Mutating a minibinder against a galactitol-specific PTS IIA component

The target is the galactitol-specific IIA component of a phosphotransferase system (PTS) from Anaerolineae, or possibly one domain of that protein. Its binding site combines a helical surface with neighboring loops and holds both nonpolar and charged side chains.

Target sequence: MSLSIFTDDMIFIHPQIQQNNQKSVIQYLCSKMIEKGIVTEAYFDEVIAREKIHPTGLPTLPIASAVPHADPIGVNRTAIALAVLEQPVTFFAMDNPLKELNVSIVFLMSFIKGDQIAVLRWVSNVLGDQNTVRKIAQSTSAQSAFQAIEPFLHNK

Starting binder, 68 residues long: MTLREIFKYLLEDVETAEEFKESIKEKFEKKIKDKELRKLAKAFAYGMLDMFGEDADENVKEFRKENQ

Here is the predicted structure of the unmutated complex.
């Protein structure tokens, strides 16, 4: 797994998204990965389809998060894009697809085959730390959010 | 108790996806007293099983190793 999977130019604080819904947030983040050559449009289709069947909402504190992802169709490299939303968007919980969560933190994840476990370990460490989640939620710049997350990039 | 410590506890002596499912069912209330942390850990654990897919037993073993 590359230590450069998460950089501050893939962090979007209060992005201007056309519609305040799950599909639009995922589309926004996928478009940023496409611009960088990280994924193709096929990956967006896979993530949207997977989210309907296997939702990725997590009841993190102080605000809920989501970690949309799919199998590596249309993935050129392992990467993470983060949006911190001004208005929450409904996602459904990983363990209960009928449970709504008001999500303000969205990590779109891409991974090449073999990187799934390392990415999962990283994201669980970040999202399992309430102080870190709070710092991300309160961030007013990509740099401040990156500084909150940076300690976890060294496999803590 | 951190989420990482919870996963280490849930994965103790677990080698298959079925053993992980049983561990989730049996262990959460015995050691994890924080209700909100239990909710997060439960959601994450089931999401991991979904992510492990067809290679679930191999991925459970690998995740256990990564959570040392």
């Amino acid at each position: 797994m590359s230590l450069s999977i998460f950089t501050d130019d893939m962090i979007f604080i209060h992005p201007q998204i056309q519609q305040n819904n799950q599909k639009s947030v995922i589309q926004y983040l996928c478009s940023k990965m496409i611009e960088k050559g990280i994924v193709t449009e096929a990956y967006f289709d896979e993530v949207i389809a997977r989210e309907k069947i296997h939702p990725t909402g997590l009841p993190t504190l102080p605000i809920a998060s989501a970690v949309p992802h799919a199998d590596p169709i249309g993935v050129n490299r392992t990467a993470i894009a983060l949006a911190v939303l001004e208005q929450p968007v409904t996602f459904f919980a990983m363990d209960n697809p009928l449970k709504e969560l008001n999500v303000s933190i969205v990590f779109l994840m891409s991974f090449i085959k073999g990187d799934q476990i390392a990415v999962l370990r990283w994201v669980s460490n970040v999202l399992g730390d309430q102080n870190t989640v709070r710092k991300i939620a309160q961030s007013t710049s990509a740099q401040s959010a990156f500084q909150a997350i940076e300690p976890f990039l060294h496999n803590k | 108790m951190t989420l990482r410590e919870i996963f280490k506890y849930l994965l103790e002596d677990v080698e298959t996806a079925e053993e992980f499912k049983e561990s989730i069912k049996e262990k959460f209330e015995k050691k994890i007293k924080d209700k909100e942390l239990r909710k997060l850990a439960k959601a994450f654990a089931y999401g991991m099983l979904d992510m492990f897919g067809e290679d679930a037993d191999e991925n459970v073993k690998e995740f256990r190793k990564e959570n040392q």

All structures and binding outcomes here come from computation, and none has been measured experimentally. Each design adds mutations to the best design so far, which at first is the starting binder.

In binder helix 4, N59 and E66 both lie against the target's I117, and E66 forms a salt bridge with the target's R121. What does N59K/E66A do?

Prediction: The pair is predicted to stabilize the complex and is carried forward. K59 still touches I117, A66 makes a backbone hydrogen bond to R121, and the binder's M51 gains packing and a backbone hydrogen bond with the target's Q116. These gains may outweigh the lost salt bridge, though neither mutation can be credited alone.

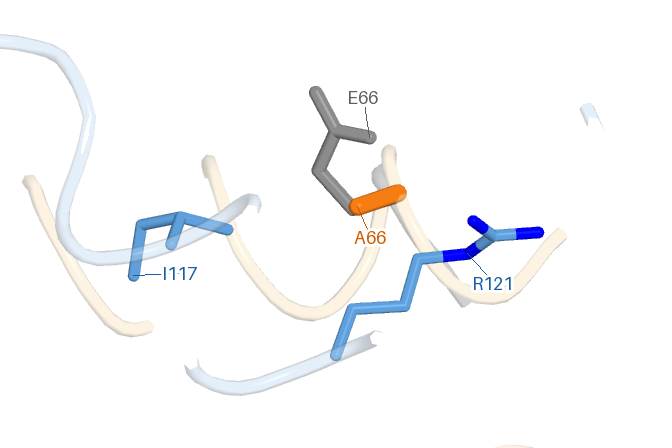
E66A is shown with target I117 and R121, with the old side chain gray, the new one orange and target residues blue. Each close-up shows one of several predicted models, with close polar atoms joined by dashes; the discussion ignores those that don't recur across predictions.

R4, in binder helix 1, sits near another positive charge, the target's R121. How does R4K fare?

Prediction: Predicted binding is about the same, and the mutation is not kept. K4 only grazes the target's N125 and K156. Exchanging one long, positive side chain for another probably alters little here.

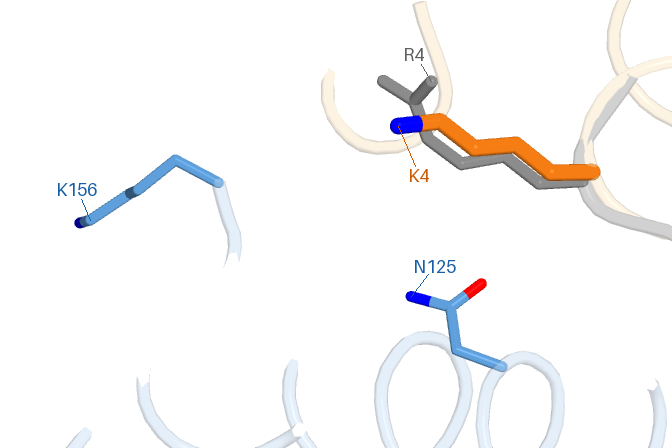
R4K is shown with target N125 and K156.

L40, in binder helix 3, rests on the target loop residues L58, P59 and T60. What follows from L40M?

Prediction: The design is a far poorer predicted binder, so leucine stays. M40 keeps T60 and reaches the target's L127 but loses L58 and P59. Both side chains are nonpolar, which suggests that leucine's branched shape fits this loop better.

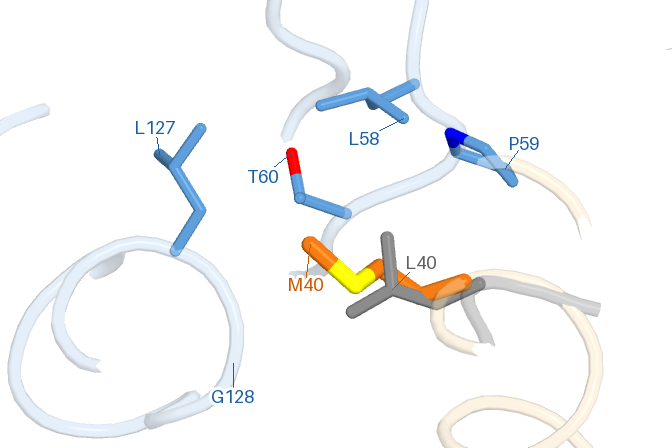
L40M is shown with target L58, P59, T60, L127 and G128.

Also in helix 3, G47 brushes the target's M94, while F52 lies against the target's I117 and L120. What is the effect of G47S/F52L?

Prediction: The design is much less likely to bind, by the model, and is dropped. The binder cannot be placed reliably, so its new contacts are unknown. Serine may crowd a tight spot, or leucine may cover less nonpolar surface, but the effects cannot be separated.

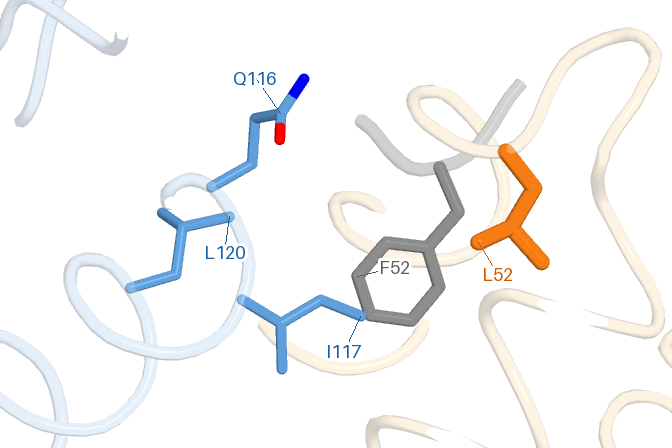
F52L is shown with target Q116, I117 and L120.

The binder's M48, in helix 3, contacts the target's L120, and its K59 contacts the target's I117. How does M48H/K59R compare with the best design so far?

Prediction: The pair is predicted to destabilize the complex greatly and is discarded. H48 still meets L120, but R59 only skims the target's Q116 and I117. Elsewhere in the binder, M51 loses its hydrogen bond to Q116, F52 leaves L120 and E62 leaves I117. A more polar histidine, a bulkier arginine or both may unsettle this patch.

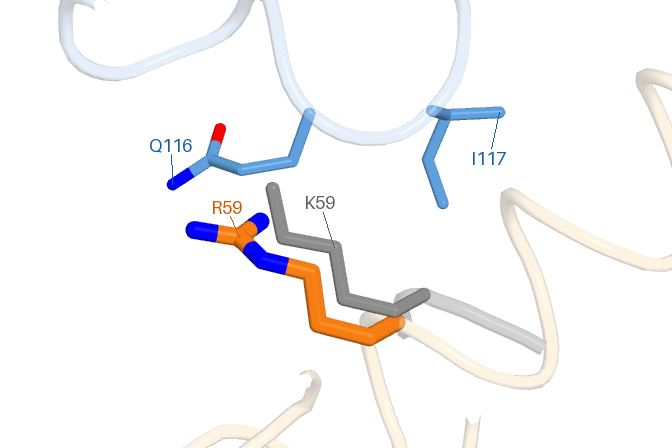
K59R is shown with target Q116 and I117.

N67, near the end of binder helix 4, has no lasting contact with the target. What happens with N67L?

Prediction: This is a better predicted binder and becomes the best design so far. L67 also stays clear of the target, while the binder's D50 gains a backbone hydrogen bond with the target's R50. Leucine favors helices more than asparagine does, so the benefit may come indirectly from a steadier helix.

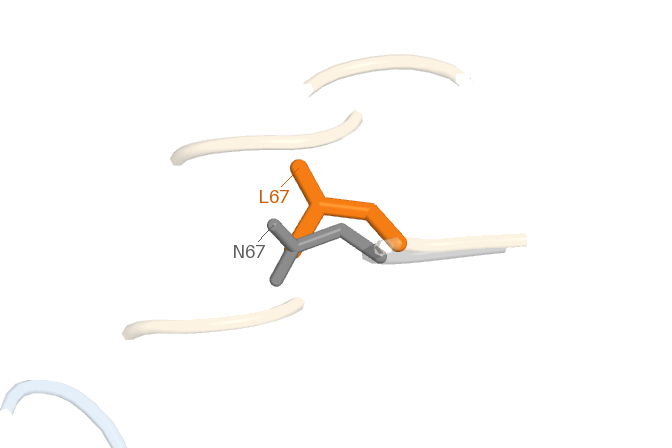
N67L is shown, with no target residue close enough to draw.

The binder's R4 remains near the target's R121, and K21, in binder helix 2, is off the interface. What does R4K/K21E do?

Prediction: The design is about as likely to bind, by the model, and is not adopted. K4 still puts a positive charge near R121, and E21 does not engage the target, so the interface appears little altered.

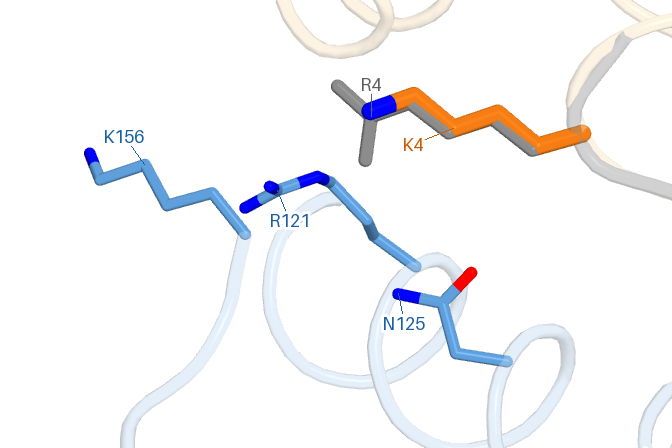
R4K is shown with target R121, N125 and K156.

K25, also in binder helix 2, makes no regular contact with the target. How does K25D turn out?

Prediction: It is predicted to destabilize the complex, so lysine stays. D25 is also off the interface, and contacts do not explain the result. Aspartate's low helix propensity may weaken the binder's fold.

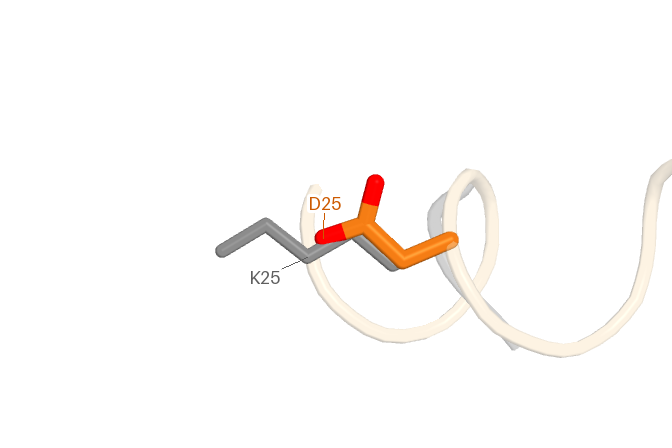
K25D is shown, with no target residue in drawing range.

E36, in binder helix 3, leans on the target's L61. What comes of shortening it with E36D?

Prediction: The complex is predicted to be about as stable, and glutamate is retained. D36 keeps both the charge and the L61 contact, so the extra length seems unnecessary.

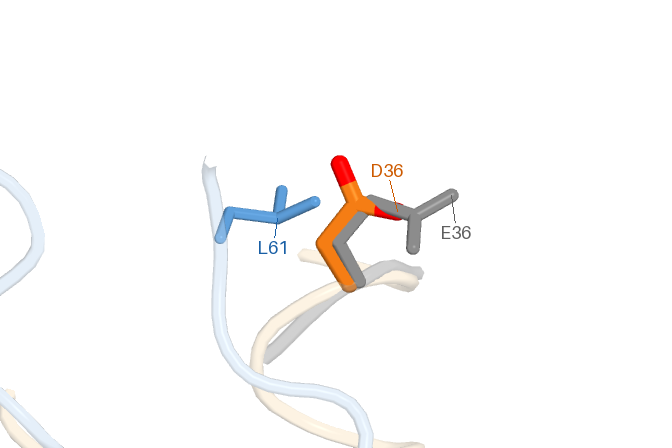
E36D is shown with target L61.

A43, in binder helix 3, sits against the target loop residues P59 and D95. What is expected of A43H?

Prediction: The design is far less likely to bind, by the model, and is set aside. No reliable bound arrangement emerges. A histidine ring is probably too large for the space that alanine's methyl group fills between the loops.

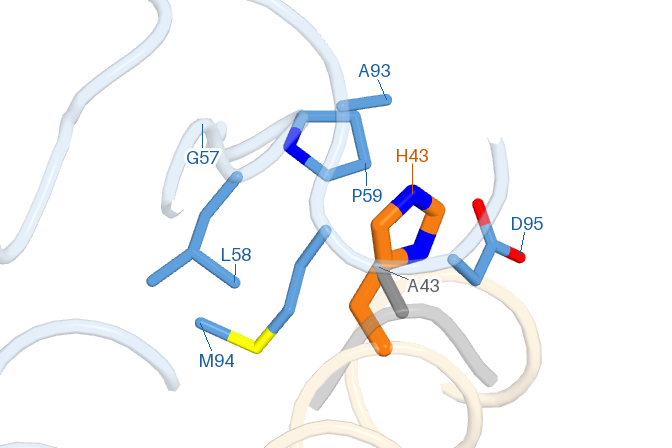
A43H is shown with the target loops around P59 and D95.

The binder's K59 lies along the target's I117. What does K59R do on its own?

Prediction: It gives a poorer predicted binder and is not kept. R59 still meets I117, but the binder's M51 loses its contact with the target's F111 and its backbone hydrogen bond to the target's Q116. That bond also disappears in M48H/K59R, suggesting that arginine's broader tip disturbs the neighboring fit.

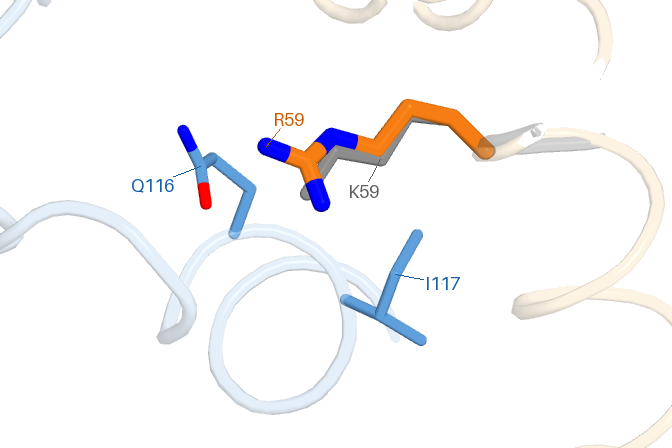
K59R is shown beside target Q116 and I117.

L3, in binder helix 1, touches the target's S124 and G128. F44, in helix 3, nestles among the target's L58, L120, V123, S124 and L127. How does L3N/F44Q fare?

Prediction: The pair is predicted to destabilize the complex severely and is dropped. N3 retains only G128 and Q44 only L58, although the binder's K59 gains a hydrogen bond to the target's Q116. Removing an aromatic ring from a largely nonpolar pocket is a plausible cause, but L3N may contribute too.

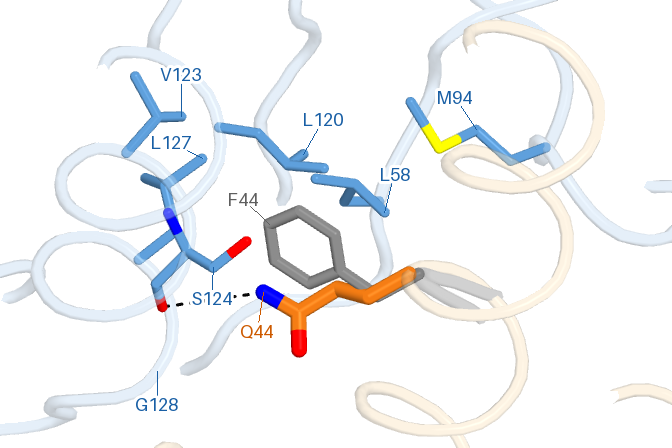
F44Q is shown with target residues including L58, L120, V123, S124 and L127.

Neither K61 nor K65, in binder helix 4, consistently touches the target. What results from K61R/K65E?

Prediction: Predicted binding hardly changes, and both lysines stay. The new side chains also remain off the interface, which may be why even a charge reversal is tolerated.

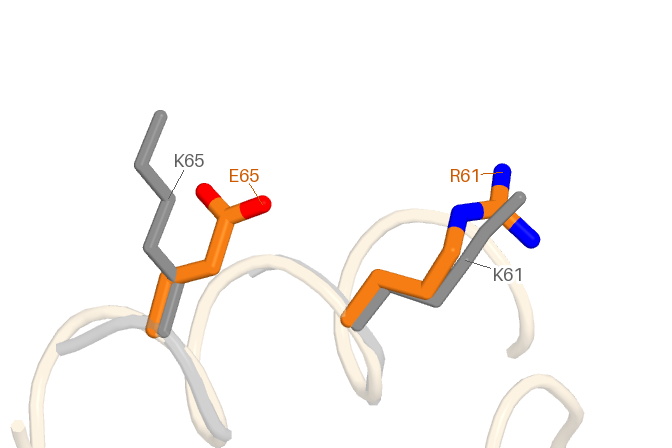
K61R/K65E is shown, with no target residue near enough to draw.

D50, in binder helix 3, rests against the target's H54 and hydrogen bonds to it, and has a backbone hydrogen bond with the target's R50. What does D50L do?

Prediction: The result is a much poorer predicted binder, so aspartate stays. L50 still touches H54, but the hydrogen bonds vanish and the binder's A43 loses the target's P59. This part of the site appears to need a polar partner, a role leucine cannot fill.

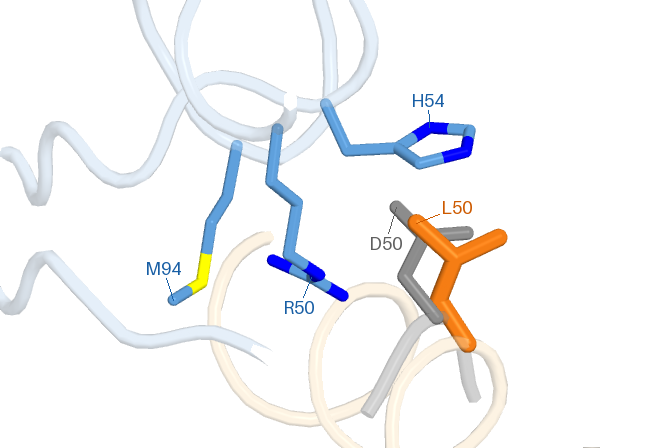
D50L is shown with target R50, H54 and M94.

With the binder's R4 near the target's R121 and its E36 on the target's L61, what does the combination R4K/E36D do?

Prediction: The predicted stability of the complex is essentially unchanged, and the pair is not adopted. K4 lightly touches the target's N125 and K156, and D36 holds on to L61. These conservative changes seem as neutral together as apart.

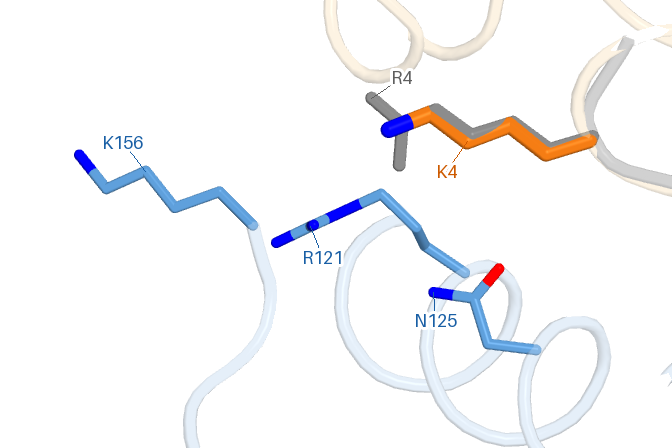
R4K is shown beside target R121, N125 and K156.

K39, in binder helix 3, makes only glancing contact with the target's P59. What happens with K39A?

Prediction: The design is a comparable predicted binder and is not carried forward. A39 grazes P59 too, suggesting that the long lysine side chain adds little to the interface.

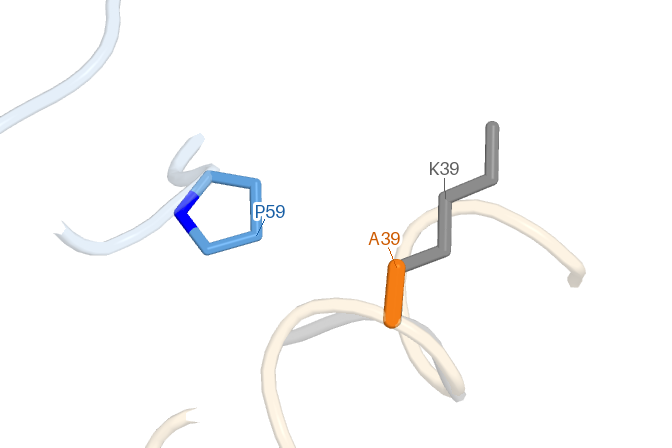
K39A is shown with target P59.

The binder's F52 covers the target's I117 and L120, and its K59 also lies on I117. What is the effect of F52Q/K59Q?

Prediction: Binding is far less likely, by the model, and the pair is rejected. The binder's position on the target becomes uncertain. Both designs that replace F52 end this way, hinting that its ring matters, but each carries another mutation that could be responsible.

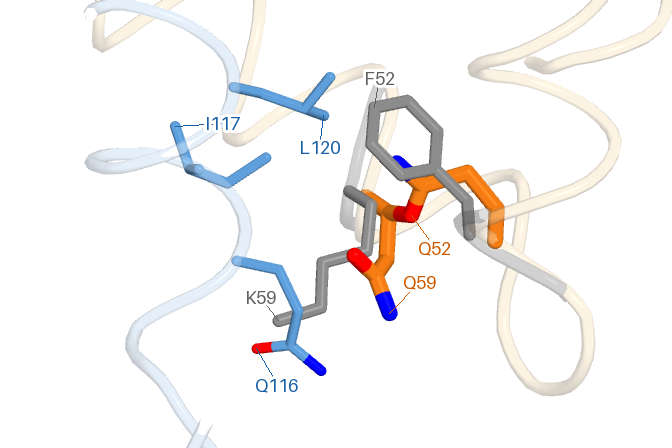
F52Q/K59Q is shown with target Q116, I117 and L120.

F28, in binder helix 2, has no persistent contact with the target. How does F28L fare?

Prediction: It is predicted to stabilize the complex and is kept. L28 is also off the interface, and the binder's M51 loses the target's F111, so that contact seems dispensable. The contacts do not explain the gain, which might reflect altered packing within the binder.

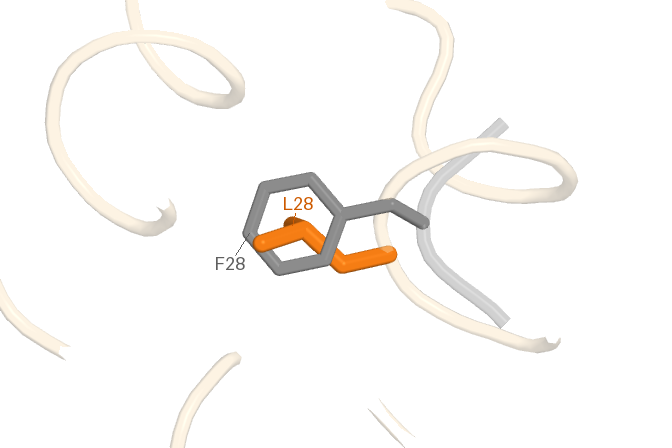
F28L is shown, with no target residue close enough to draw.

The best design overall is F28L/N59K/E66A/N67L, a far better predicted binder than the start, with a confidently modelled interface.

Final sequence: MTLREIFKYLLEDVETAEEFKESIKEKLEKKIKDKELRKLAKAFAYGMLDMFGEDADEKVKEFRKALQ

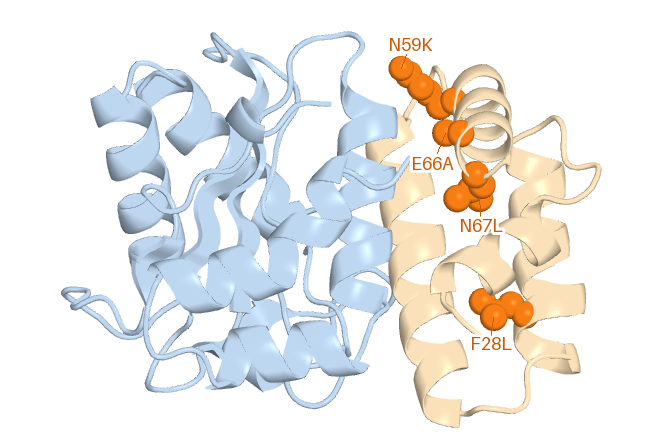
The whole final complex is shown with the target pale blue, the binder pale orange and the side chains of F28L/N59K/E66A/N67L as orange spheres.

Against this target, the predictions favor an interface carried mainly by binder helix 3. They prefer a branched leucine at 40 on the target's L58 to T60 loop, a small residue at 43 between the target's P59 and D95, and a hydrogen-bonding aspartate at 50 beside the target's H54. They also favor large nonpolar side chains at 44, 48 and 52 over the target helix around L120, although that evidence comes from paired mutations. The binder's M51 and F63 join this patch but are not tested.

In helix 4, the predictions favor lysine at 59 together with alanine at 66, and away from the interface they favor leucine at 28 and 67. Binder positions 4, 21, 36, 39, 61 and 65 tolerate the changes tried. The predictions argue against methionine at 40, bulk at 43, a nonpolar residue at 50, arginine at 59, aspartate at 25, and polar replacements in the nonpolar center of the interface.